Q: The target is a bacterial MmcQ-like protein: MADYPDVPEEFLARVRTRCAGLPEAVEERAWRGTRWRVGQRTFAHLLEVDGGKPASYAEASGLDSGSVLTFRATGPELVALSIAPHPFFKPRWAANVVGLVLDADTDWDEVGELLVESFCASAPKKLADRVDRPA

The starting nanobody, numbered sequentially, is: QLQLQESGPGLVKPSETLSLTCTVSGGSINRHISLWSWIRQPPGKGLEWIGHIYYSGSTNYNPSLKNRVTISVDTSKNQFSLKLSSVTAADTAVYYCARSYVWRPDRYSRGQGTLVTVSS

A: All structures and binding effects here are predictions, not measurements.

Q: What happens with S28H and R31S?

A: In CDR1, Ser28 has no stable contact, while Arg31 forms a salt bridge with target Glu110. Computed binding goes up, making this mutant the working design. His28 hydrogen-bonds to the backbone of target Asp105, possibly offsetting the lost bridge, though neither edit is isolated.

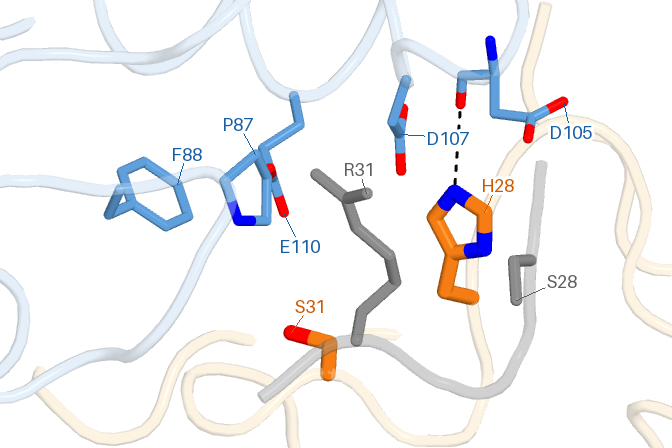
S28H and R31S near target Asp105 and Glu110, with old side chains gray, new ones orange and target residues blue. Only one of the repeated predictions is pictured each time, with dashes for its possible hydrogen bonds; a bond that most other predictions lack is treated as absent in the text.

Q: And Y108R with S109D?

A: In CDR3, Tyr108 grazes target Ala135, and Ser109 hydrogen-bonds to target Glu113. Computed binding goes down sharply, so neither edit stays. Arg108 finds no lasting partner, and the new aspartate probably repels Glu113.

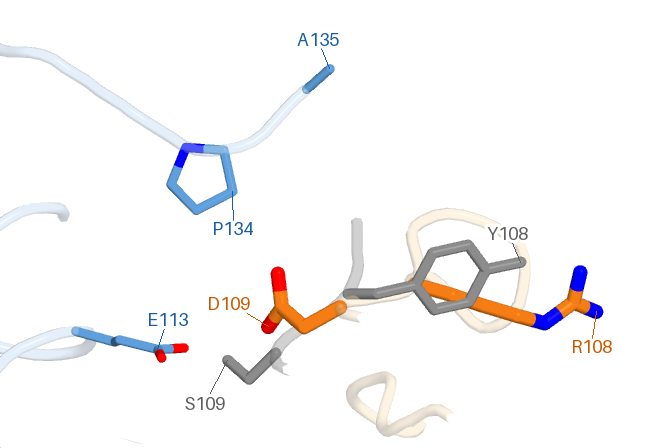
Y108R and S109D with target Glu113, Pro134 and Ala135.

Q: What about S34A with Y108W?

A: Ser34 in CDR1 has no regular partner, and Tyr108 only brushes target Ala135. The pair sends computed binding down and is dropped. Neither new residue engages the target steadily, so the contacts explain little.

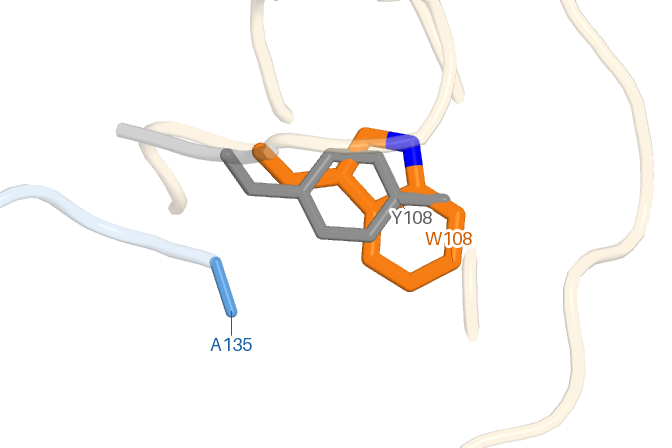
Y108W with target Ala135.

Q: How do H32G and Y108H fare?

A: His32 in CDR1 rests against target Pro85, while Tyr108 skims target Ala135. Computed binding goes down, and both are discarded. His108 still skims Ala135, but glycine has no side chain to cover Pro85, which may contribute.

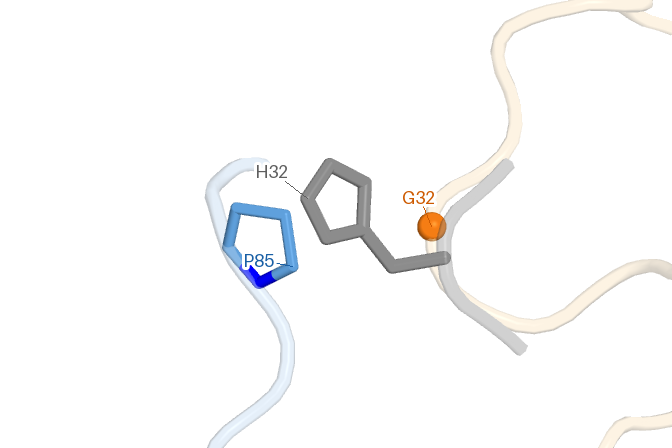
H32G beside target Pro85.

Q: What does Y101F do?

A: Tyr101 in CDR3 lies against target Glu110 and Glu113. With this edit computed binding goes down, so tyrosine stays. Phenylalanine touches the same residues, but without the hydroxyl it probably suits their charged surface less well.

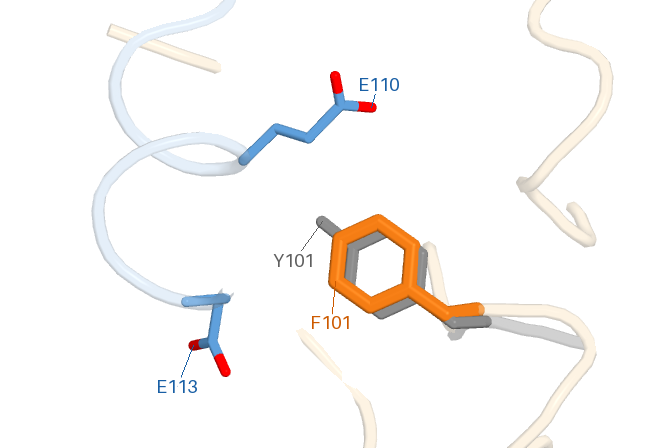
Y101F with target Glu110 and Glu113.

Q: And W103Y together with S109D?

A: Trp103 in CDR3 covers target Pro76, Glu77, Ala80, Leu81 and Leu114, and Ser109 hydrogen-bonds to target Glu113. Computed binding goes far down, and the mutant is rejected. It cannot be placed reliably on the target. A smaller ring on this largely nonpolar patch and charge repulsion could both contribute.

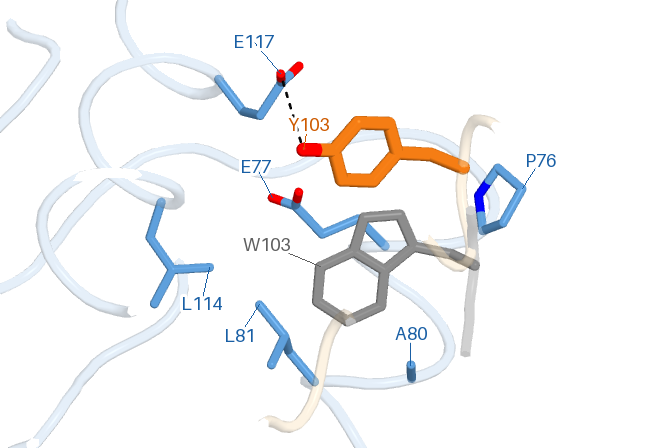
W103Y with target Pro76, Glu77, Ala80, Leu81 and Leu114.

Q: What comes of G26H and Y101R?

A: Gly26 in CDR1 grazes target Asp107, and Tyr101 leans on target Glu110 and Glu113. Computed binding goes up, and both edits join the working design. Arg101 forms salt bridges with both glutamates, a plausible source of the gain, though His26, brushing target Asp109, may share the credit. Binder His28 also gains packing and a backbone hydrogen bond with Asp107.

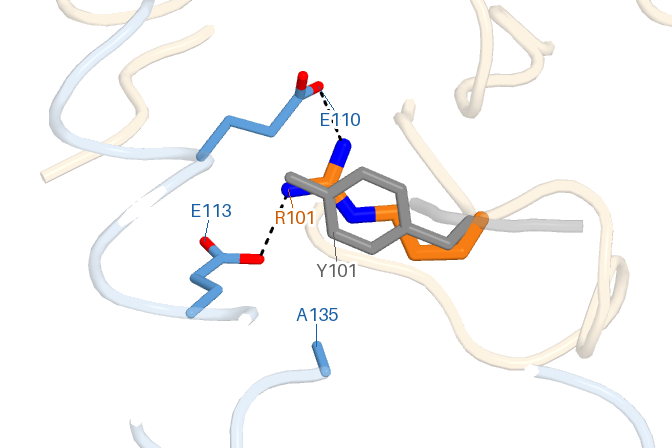
Y101R with target Glu110 and Glu113.

Q: How about G27L with I33M?

A: In CDR1, Gly27 lightly touches target Asp107 and Asp109, while Ile33 nestles among target Leu81, Phe88, Glu110 and Leu114. Computed binding goes down, leaving the working design unchanged. The binder shifts, Met33 misses both leucines, and His28 loses target Asp107. Poorer nonpolar fit or the loss of glycine's flexibility could be responsible.

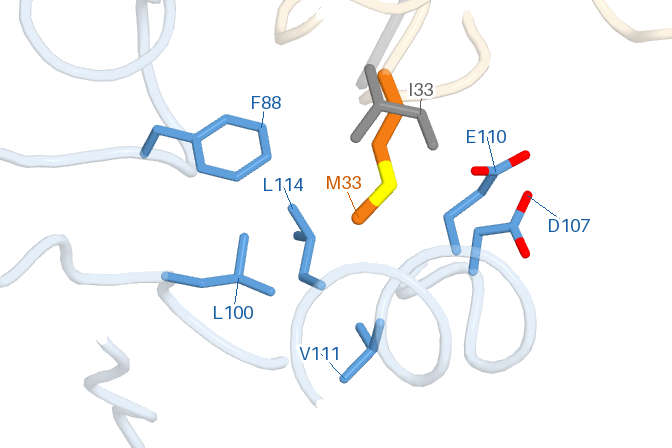
I33M near target Phe88, Glu110 and Leu114, with the old binder overlaid on the new pose.

Q: And Y54S with R101F?

A: Tyr54 in CDR2 has no stable contact, whereas Arg101 bridges target Glu110 and Glu113. This mutant takes computed binding down and is set aside. Phe101 lies against the glutamates but cannot pair with their charges, which is the likely cost.

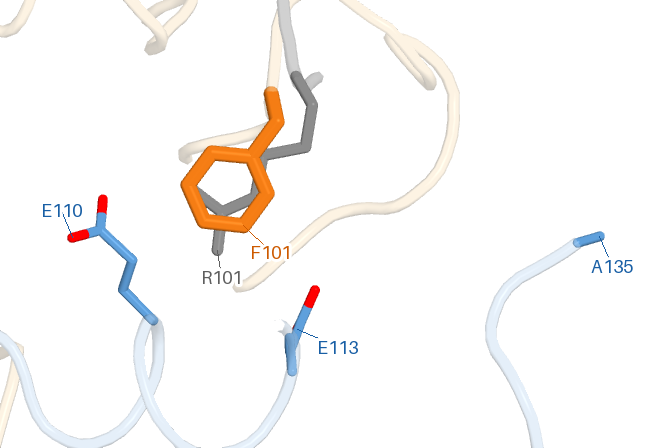
R101F with target Glu110 and Glu113.

Q: What do I29V and H32T do?

A: In CDR1, Ile29 makes no lasting target contact, and His32 sits on target Pro85. Computed binding goes up, so both are carried forward. Thr32 still sits on Pro85 and Val29 gains no partner, so the contacts leave the gain unexplained.

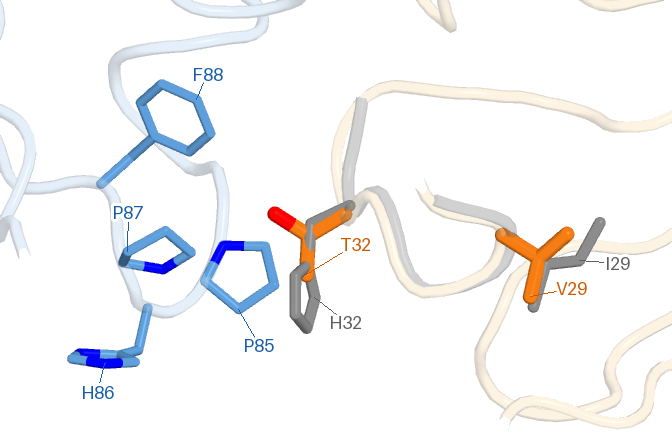
I29V and H32T with target Pro85, His86, Pro87 and Phe88.

Q: What about V102W?

A: Val102 in CDR3 just reaches target Ala80. Computed binding goes down, and valine is retained. Tryptophan presses more fully against Ala80, so its bulk may carry a cost that the contacts do not reveal.

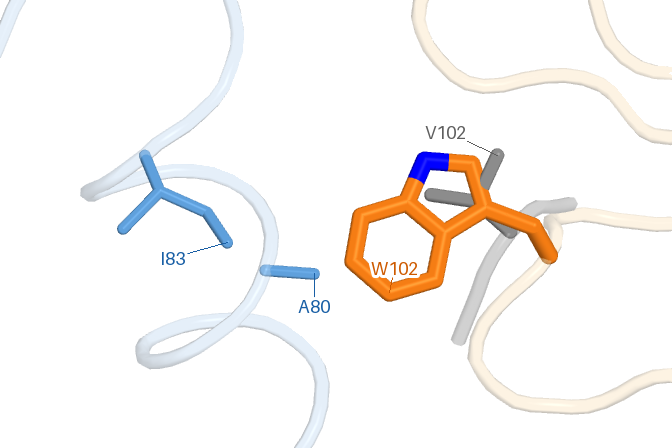
V102W with target Ala80 and Ile83.

Q: How does T32H with R101Y turn out?

A: Thr32 rests on target Pro85, and Arg101 pairs with target Glu110 and Glu113. Computed binding goes down, so neither reversion stays. The binder shifts, and although both new residues touch the same partners, losing arginine's salt bridges probably hurts.

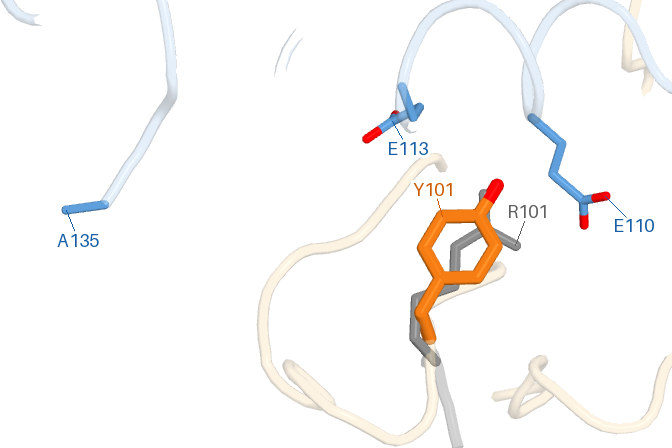
R101Y with target Glu110 and Glu113.

Q: And T32H with R101L?

A: Again Thr32 starts on target Pro85 and Arg101 on the target glutamates. Here computed binding goes down steeply, and the mutant is dropped. Leu101 meets target Pro134 and Ala135 instead, while binder Ile33 and Trp103 each lose some packing. Leucine probably cannot anchor the loop at the acidic patch.

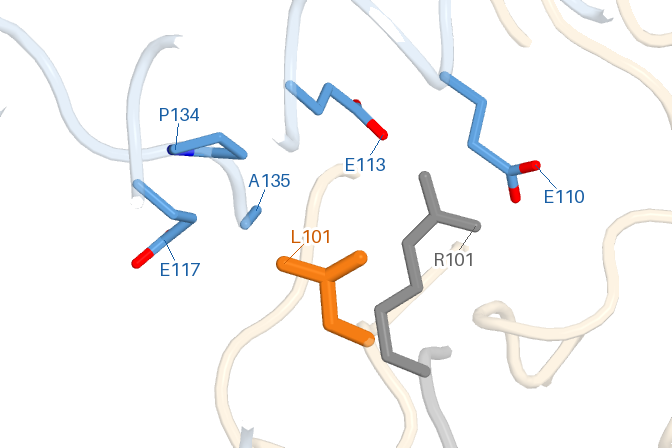
R101L with target Glu110, Glu113, Pro134 and Ala135.

Q: What does R107V do?

A: Arg107 in CDR3 brushes target Pro134 and Ala135. Computed binding holds about level, and the working design keeps arginine. Valine also grazes Ala135, suggesting that this peripheral side chain contributes little.

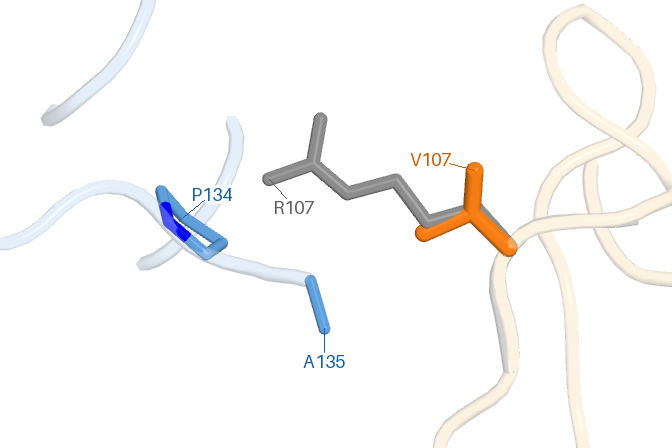
R107V with target Pro134 and Ala135.

Q: How about I33K?

A: Ile33 fits against target Leu81, Phe88 and Glu110. Computed binding goes down heavily, so isoleucine stays. No dependable bound arrangement emerges, probably because burying lysine's charge among nonpolar residues is costly, even with a glutamate nearby.

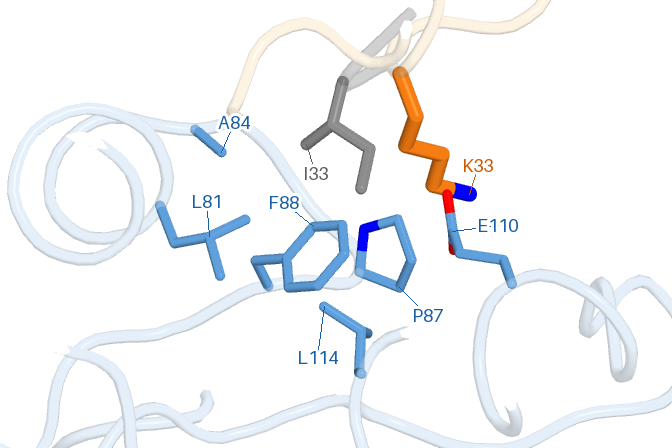
I33K with target Leu81, Phe88, Glu110 and Leu114.

Q: What happens with H28M?

A: His28 lies against target Asp107 and makes a backbone hydrogen bond to it. Computed binding goes up, and Met28 enters the working design. It preserves both interactions, while binder Ile33 regains contact with target Leu114. The flexible methionine may let CDR1 settle more snugly.

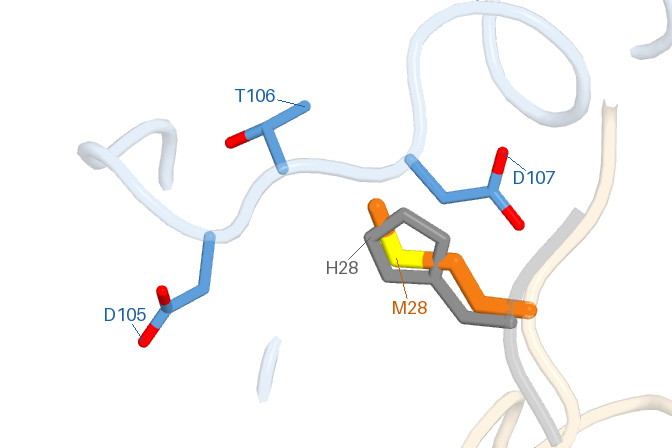
H28M with target Asp105, Thr106 and Asp107.

Q: And I33V with Y55F?

A: Ile33 contacts target Leu81, Phe88, Glu110 and Leu114, while Tyr55 in CDR2 skims target Pro85. Together the edits bring computed binding down, and neither is kept. Phe55 still skims Pro85, but Val33 retains only Phe88, suggesting that valine is too short.

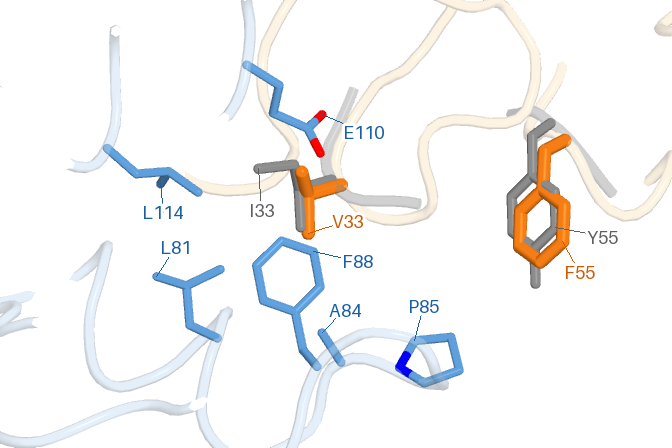
I33V and Y55F with target Leu81, Pro85, Phe88 and Leu114.

Q: What about R101Y alone?

A: Arg101 holds salt bridges to target Glu110 and Glu113. Computed binding goes down by a large margin, so arginine remains. Tyr101 touches and hydrogen-bonds to Glu113 only. This isolated edit supports the inference that positive charge matters here.

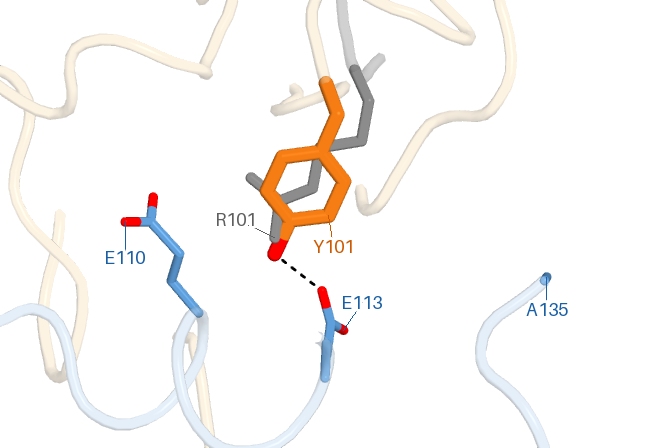
R101Y with target Glu110, Glu113 and Ala135.

Q: Which design is best overall?

A: The working design carrying G26H, S28M, I29V, R31S, H32T and Y101R, whose computed binding is far above the start's: QLQLQESGPGLVKPSETLSLTCTVSHGMVNSTISLWSWIRQPPGKGLEWIGHIYYSGSTNYNPSLKNRVTISVDTSKNQFSLKLSSVTAADTAVYYCARSRVWRPDRYSRGQGTLVTVSS

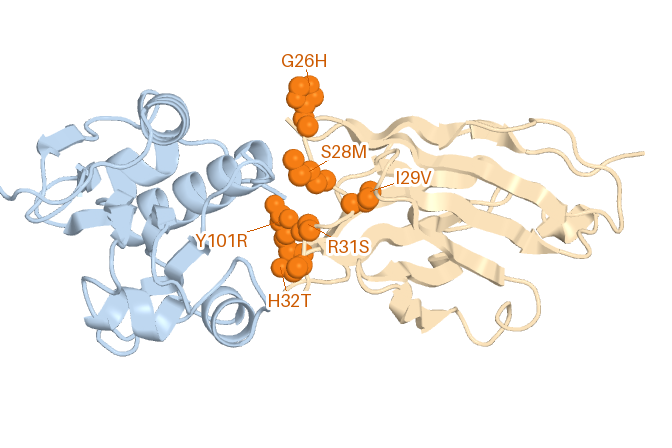
The final complex, with the target pale blue, the binder pale orange and side chains that differ from the start as orange spheres.

Q: What does this target want from a binder?

A: The predictions favor nonpolar packing alongside charge pairing. In CDR3, Arg101 pairs with the target's helical Glu110 and Glu113, supported by binder Arg99, while the broad ring of Trp103 covers target Pro76, Glu77, Ala80 and Leu81. In CDR1, Ile33 supplies a branched, nonpolar fit against target Leu81, Phe88 and Leu114. Around it, flexible Met28 lies on target Asp107, small polar Ser31 hydrogen-bonds to target Glu110, and Thr32 rests on target Pro85.

They disfavor uncharged replacements for binder Arg101, lysine at position 33 and tryptophan at 102. Less certainly, since these edits come in pairs, they also disfavor valine or methionine at 33, a smaller ring at 103, and an aspartate at 109 facing target Glu113.